User: How does this 69-residue minibinder sit on its target, the 23S rRNA-like protein from Sorangium cellulosum?

Target, possibly one domain of the protein: MSNTDRPLLDHENLDAYRVAIEFLALSVQLLEEIPKERRELRLQLERAAMSLPLNIAEGAGKPSPADRARYHGIARGSAMECATLLDVSRIMGVVQSKDVEQGKRLLSRLAAMLTRMCR

Starting design: MSLQEEYYEKLEEIDDDDEDDEALKLAMKLFRKIAKRSNAGVPIEEIQEEMEEALEKAIAKADEILANQ

Backbone model:
């Protein structure tokens, strides 16, 4: 039996990717609300949000289970960063709390999927 | 160097908030379109190709901005 823990199902990769794209769309809405003078916040949020689908896709294309887990781990780290950036945005008063909560629900789902995919 | 890394390196070179906002607006428009197509069930392989094309267009826009700085 492989020492990569559990095999990933193809539909789990698809589910995670689509949730990541859904979050990217929400982040686009948030980026439109954040004043352009908050350049560092905007760049960090876009970078972290875009990293989610890109690293999930990269991992799904790897033949090695260890390489797949590594890319899914990077995506999971980006999901945690996105959650933090949403909290920062709320504290700064530049986004609505309802949008932060919606984003965190998506990120919580994604993080759970990515945790399983890293094992 | 990945397309994402190239894009963000160019964004960091833009030194004006209005021009940075202009570059981000193009990327945001493209990502929104891709998200609608993904939600409609377009195959993941097509969505991945669209993400790469969006990054290439965003890079081209950033290059245009930098050339005019």
């Amino acid at each position: 039996m492989s020492n990569t823990d559990r095999p990933l199902l193809d539909h789990e990769n698809l589910d995670a990717y689509r949730v990541a794209i859904e979050f990217l769309a929400l982040s686009v809405q948030l980026l439109e609300e954040i004043p352009k003078e908050r350049r560092e916040l905007r760049l960090q949020l876009e970078r972290a949000a875009m990293s989610l689908p890109l690293n999930i896709a990269e991992g799904a294309g790897k033949p090695s289970p260890a390489d797949r887990a590594r890319y899914h781990g990077i995506a999971r780290g980006s999901a945690m960063e996105c959650a933090t950036l949403l909290d920062v945005s709320r504290i700064m008063g530049v986004v609505q709390s309802k949008d932060v909560e919606q984003g965190k629900r998506l990120l919580s789902r994604l993080a759970a999927m990515l945790t399983r995919m890293c094992r | 160097m990945s397309l994402q890394e190239e894009y963000y390196e160019k964004l960091e070179e833009i030194d004006d908030d209005d021009e940075d906002d202009e570059a981000l607006k193009l990327a945001m428009k493209l990502f929104r379109k891709i998200a609608k197509r993904s939600n409609a069930g377009v195959p993941i392989e097509e969505i991945q190709e669209e993400m790469e094309e969006a990054l290439e267009k965003a890079i081209a826009k950033a290059d245009e901005i930098l050339a005019n700085q």

Advisor: All structures and binding effects described here are computed predictions rather than measurements. The binder lays three helices against a mostly helical surface. Helix 1 covers the target's Glu46, Arg47 and Met50. Helix 2 forms salt bridges with target Lys36, Arg39, Arg42 and Glu32, and crosses a nonpolar patch around target Leu24 and Val28. Helix 3 rests against the target's Tyr17, Ile21 and Leu54.

User: What does Y7R/D21Y do in the first trial?

Advisor: The pair is predicted to be very harmful and is dropped. Binder Tyr7 lies against target Met50, and binder Asp21 pairs with target Arg42. The variant cannot be placed reliably, and either the lost ring or the lost negative charge could be responsible.

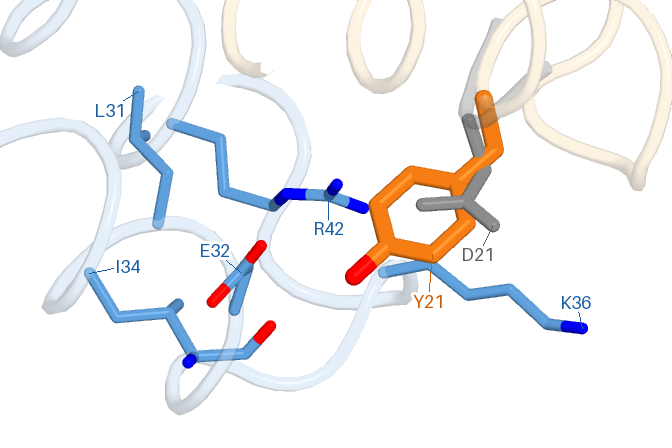
D21Y overlaid on the earlier pose, with the old side chain gray, the new one orange, and target Leu31, Glu32, Lys36 and Arg42 blue. In every panel, a dashed line is a polar contact in that particular model; the text follows the consensus of the predictions, so the two can differ.

User: And S38L, in helix 2?

Advisor: It is predicted to be harmless, but brings no gain and is not kept. Serine hydrogen-bonds to target Arg18 and touches target Ile21. Leucine touches both, but those bonds disappear, as does one from binder Val42's backbone. Added packing may offset the loss.

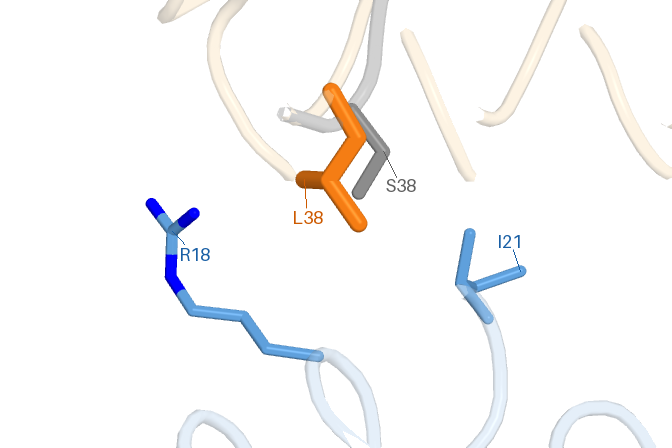
S38L beside target Arg18 and Ile21.

User: What about Q4R, in helix 1?

Advisor: This variant is predicted to bind far worse. Binder Gln4 hydrogen-bonds to the backbone of target Arg47 and touches target Met50, Ser51 and Leu54. With arginine, no dependable arrangement emerges, perhaps because a larger side chain fits poorly here.

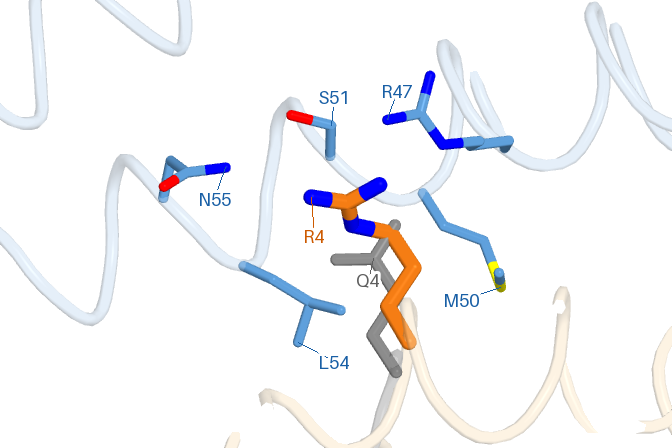
Q4R among target Arg47, Met50, Ser51 and Leu54.

User: How does I44E fare, in helix 3?

Advisor: It is predicted to be harmful. Glutamate keeps isoleucine's contacts with target Leu14 and Tyr17 and adds a salt bridge to target Arg18, but binder Val42 loses its backbone bond to that arginine. The bridge probably does not repay placing a charge against nonpolar neighbours.

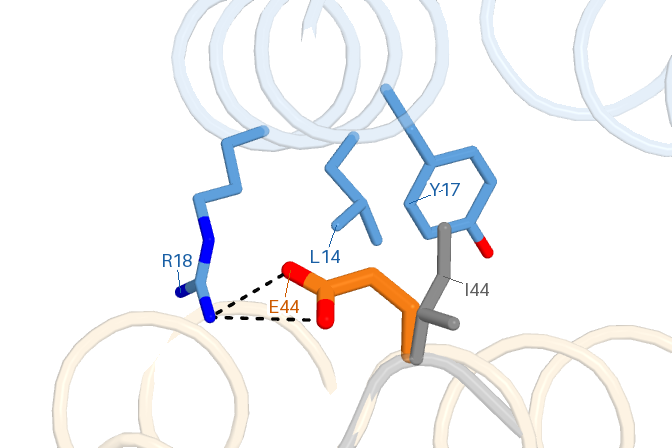
I44E near target Leu14, Tyr17 and Arg18.

User: And L55K, further along that helix?

Advisor: Predicted binding is far worse. Binder Leu55 nestles against target Met50 and Leu54, while the lysine variant has no convincing placement. Burying a charge on this greasy patch is likely costly.

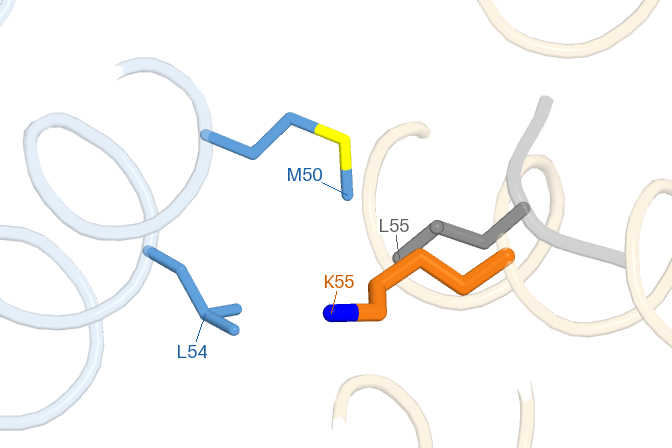
L55K facing target Met50 and Leu54.

User: What happens with R32I, in helix 2?

Advisor: The substitution is predicted to be very harmful, so the starting design remains the best design so far. Isoleucine cannot reproduce binder Arg32's salt bridge to target Glu32, and the docking becomes uncertain, suggesting that this charge pair helps position the helix.

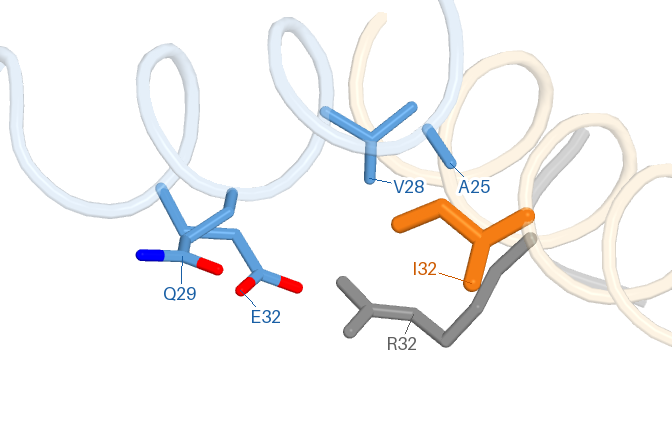
R32I overlaid on the earlier pose, near target Val28, Gln29 and Glu32.

User: How about S38N/Q48I?

Advisor: This pair is predicted to bind far better and becomes the best design so far. Binder Asn38 touches target Ile21 but lacks serine's bonds to target Arg18. In helix 3, Ile48 meets target Tyr17 and Ala57 as glutamine did, and may suit their nonpolar surfaces better. Elsewhere, binder Asp21 and Phe31 gain contacts while helix 1 loses some. Neither substitution can be credited alone.

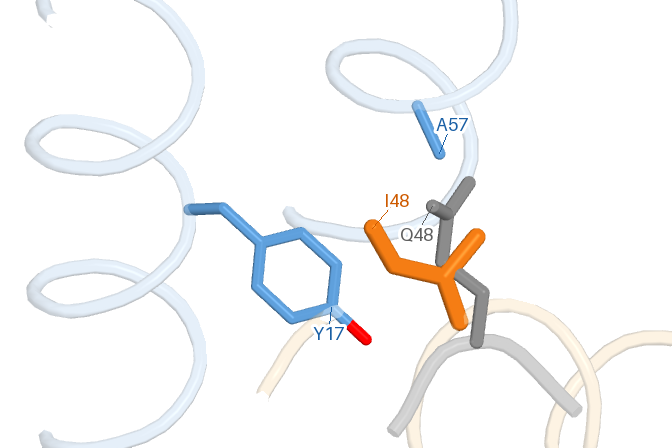
Q48I beside target Tyr17 and Ala57.

User: From there, what does Q4F/A35Y do?

Advisor: It is predicted to be very harmful and is discarded. Binder Gln4 now touches target Leu54, and binder Ala35 touches target Ala25. The variant finds no reliable fit, and a bulky ring might crowd either site.

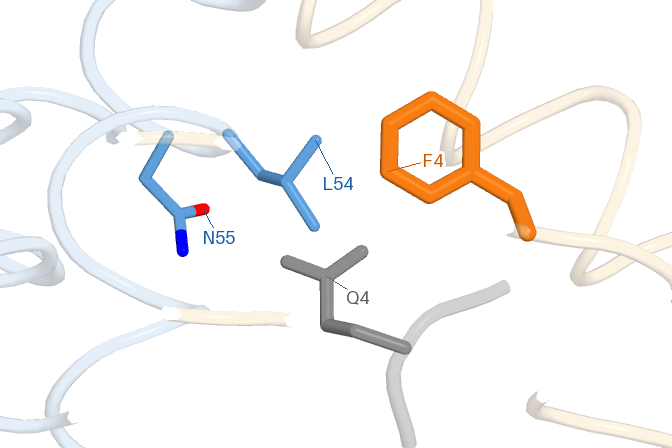
Q4F overlaid on the earlier pose, near target Leu54 and Asn55.

User: And L11Q/D18A/M28Q?

Advisor: The trio is predicted to bind far worse, with no trustworthy model of the complex. Binder Leu11 and Asp18 make backbone hydrogen bonds to target Arg39 and Lys36, while binder Met28 covers target Val28, Leu31 and Glu32. Making nonpolar side chains polar may hurt, but the effects cannot be separated.

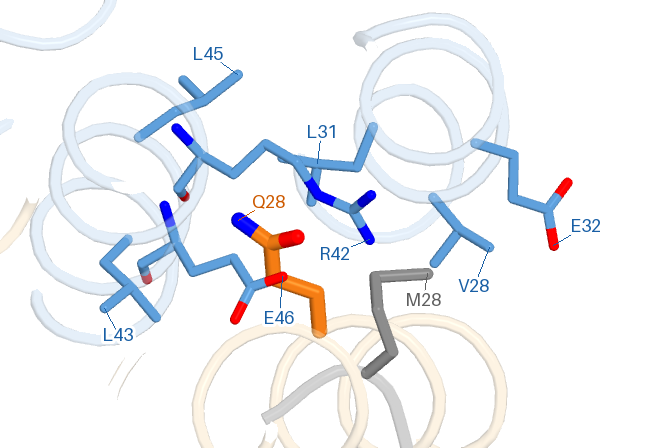
M28Q overlaid on the earlier pose, near target Val28, Leu31 and Glu32.

User: What about Y8L, in helix 1?

Advisor: It is predicted to be very harmful, leaving the binder's position unresolved. Binder Tyr8 spreads across target Glu46, Arg47 and Met50 and hydrogen-bonds to that glutamate's backbone. Leucine has neither the broad ring nor the hydroxyl, and both may matter.

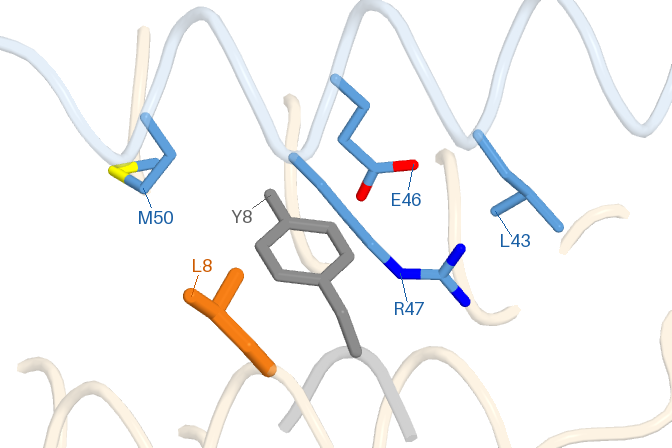
Y8L among target Leu43, Glu46, Arg47 and Met50.

User: How does R32Y/I34Y fare?

Advisor: Predicted binding is far worse, and the pair is set aside. It removes the salt bridge to target Glu32 and enlarges binder Ile34, which contacts target Leu24 and Met50. No clear docking results, and either change could be the cause.

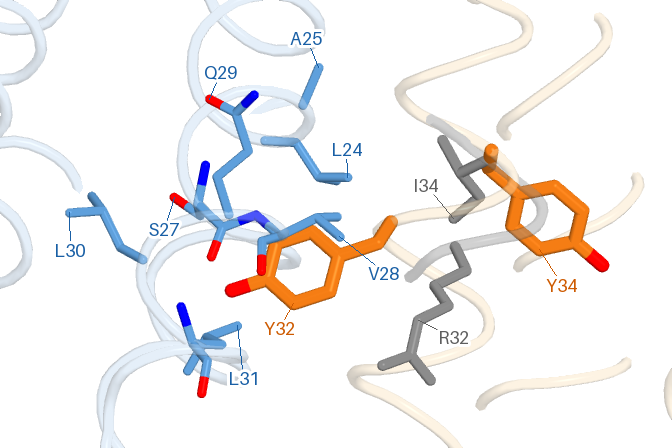
R32Y/I34Y overlaid on the earlier pose, near target Leu24, Ala25, Val28 and Leu31.

User: And E5D, in helix 1?

Advisor: It is predicted to be helpful and is carried forward. Binder Glu5 only grazes target Arg47, whereas Asp5 forms a salt bridge with it. The shorter side chain seems to position the same charge better. Binder Phe31 also gains contact with target Ser27.

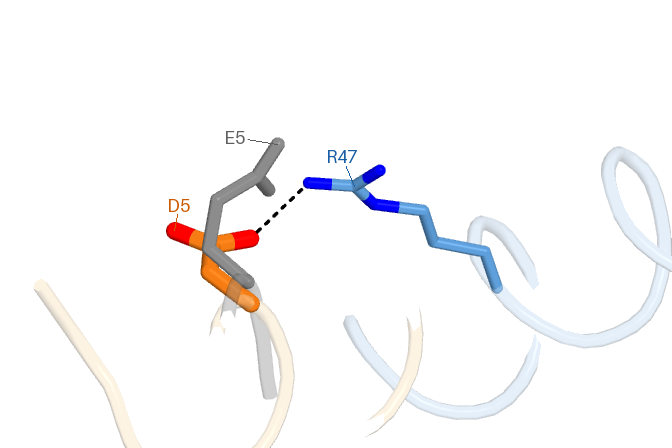
E5D beside target Arg47.

User: What does L11V/L24V/F31I do?

Advisor: This variant is predicted to bind far worse and is not kept. Binder Leu11 makes little contact here, but binder Leu24 touches target Lys36, Arg39, Arg42 and Leu43, and binder Phe31 fills a site including target Leu24, Val28 and Met50. Shrinking them together may leave gaps, though the variant's placement is too uncertain to tell.

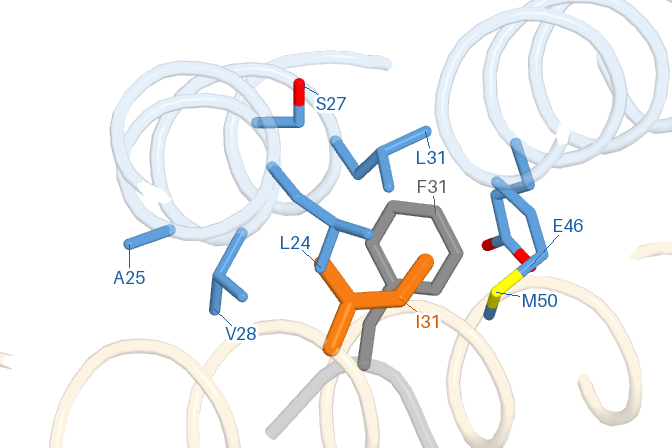
F31I overlaid on the earlier pose, among target Leu24, Val28, Glu46 and Met50.

User: How about A35G/I44V/A58M?

Advisor: The combination is predicted to bind better and becomes the best design so far. Binder Gly35 retains only faint contact with target Ala25. Binder Val44 touches target Leu14 and Tyr17, where isoleucine touched Tyr17, Arg18 and Ile21. Binder Met58 just reaches target Met50, where alanine had no steady partner. Binder Asn38 also gains a hydrogen bond to target Arg18. Smaller side chains may let the helices resettle, but no single substitution is isolated.

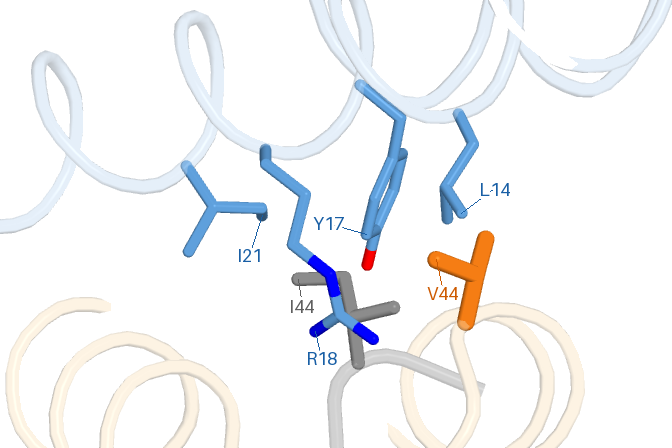
I44V near target Leu14, Tyr17, Arg18 and Ile21.

User: And E12V, in helix 1?

Advisor: It is predicted to be harmless, with no advantage, so Glu12 stays. Both side chains merely brush target Arg39, and contacts gained and lost elsewhere may cancel.

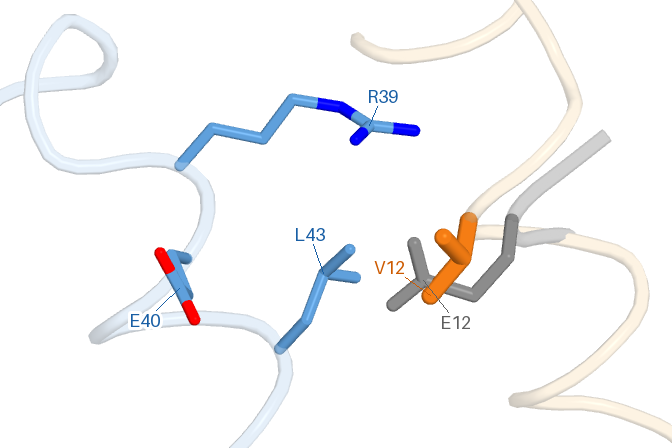
E12V near target Arg39, Glu40 and Leu43.

User: What happens with L11F/R32L/E52S?

Advisor: Together they are predicted to be very harmful and are dropped. Binder Leu11 touches target Leu43, binder Arg32 pairs with target Glu32, and binder Glu52 skims target Leu54. The variant has no credible docking. Losing the salt bridge is a plausible cause, given R32I, though the other changes may contribute.

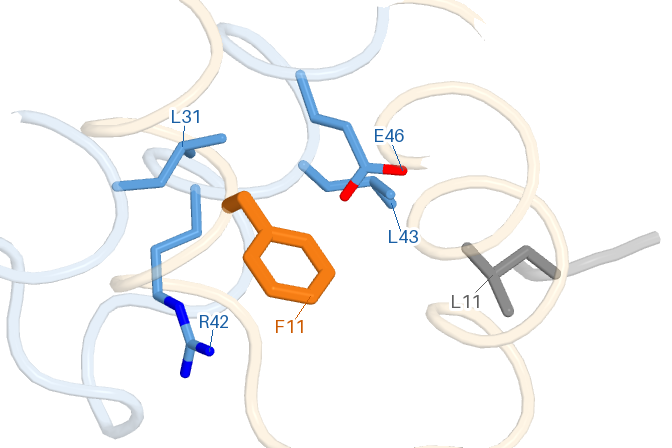
L11F overlaid on the earlier pose, near target Leu31, Arg42, Leu43 and Glu46.

User: What about D20L, in helix 2?

Advisor: It is predicted to be helpful and is kept. Binder Asp20 forms a salt bridge with target Arg39. Leucine gives that up but still lies along the arginine and also reaches target Leu43. Nonpolar contact may be worth more here, especially as binder Asp17 pairs with that arginine in the resulting model.

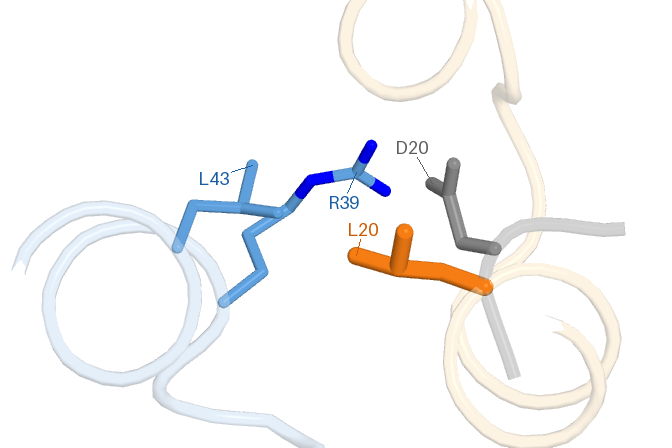
D20L beside target Arg39 and Leu43.

User: Which design is best overall?

Advisor: The one carrying E5D/D20L/A35G/S38N/I44V/Q48I/A58M. It is predicted to bind far better than the start, with a confidently modelled interface.

Final design: MSLQDEYYEKLEEIDDDDELDEALKLAMKLFRKIGKRNNAGVPVEEIIEEMEEALEKMIAKADEILANQ

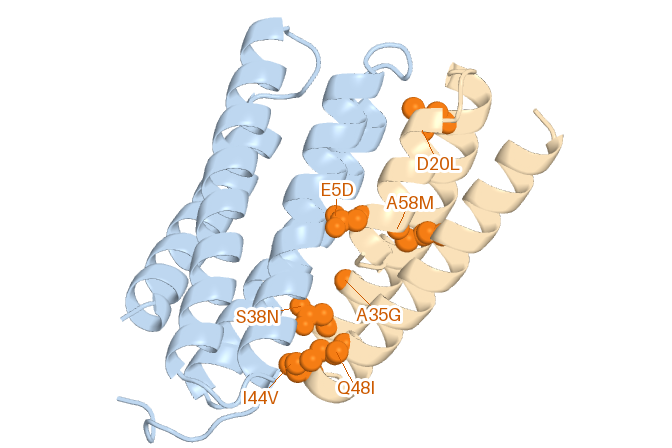
The final complex, with the target pale blue, the binder pale orange and side chains differing from the start as orange spheres.

User: What does this target want from a binder?

Advisor: The predictions favor a nonpolar core flanked by matched charges. Binder Tyr8 and Leu55 cover the area around target Met50, calling for a hydrogen-bonding ring and a greasy side chain respectively, with Gln4 alongside. Binder Met28 and Phe31 cover the patch around target Val28, though they are only changed in combinations. Aliphatic side chains suit binder positions 44 and 48, against target Tyr17, and position 20, against target Leu43.

Among the charges, the predictions favor binder Arg32 opposite target Glu32 and binder Asp5 opposite target Arg47, and the final model keeps aspartates facing target Lys36, Arg39 and Arg42. They argue against arginine at binder position 4, charges at 44 or 55, shrinking Tyr8 and giving up Arg32.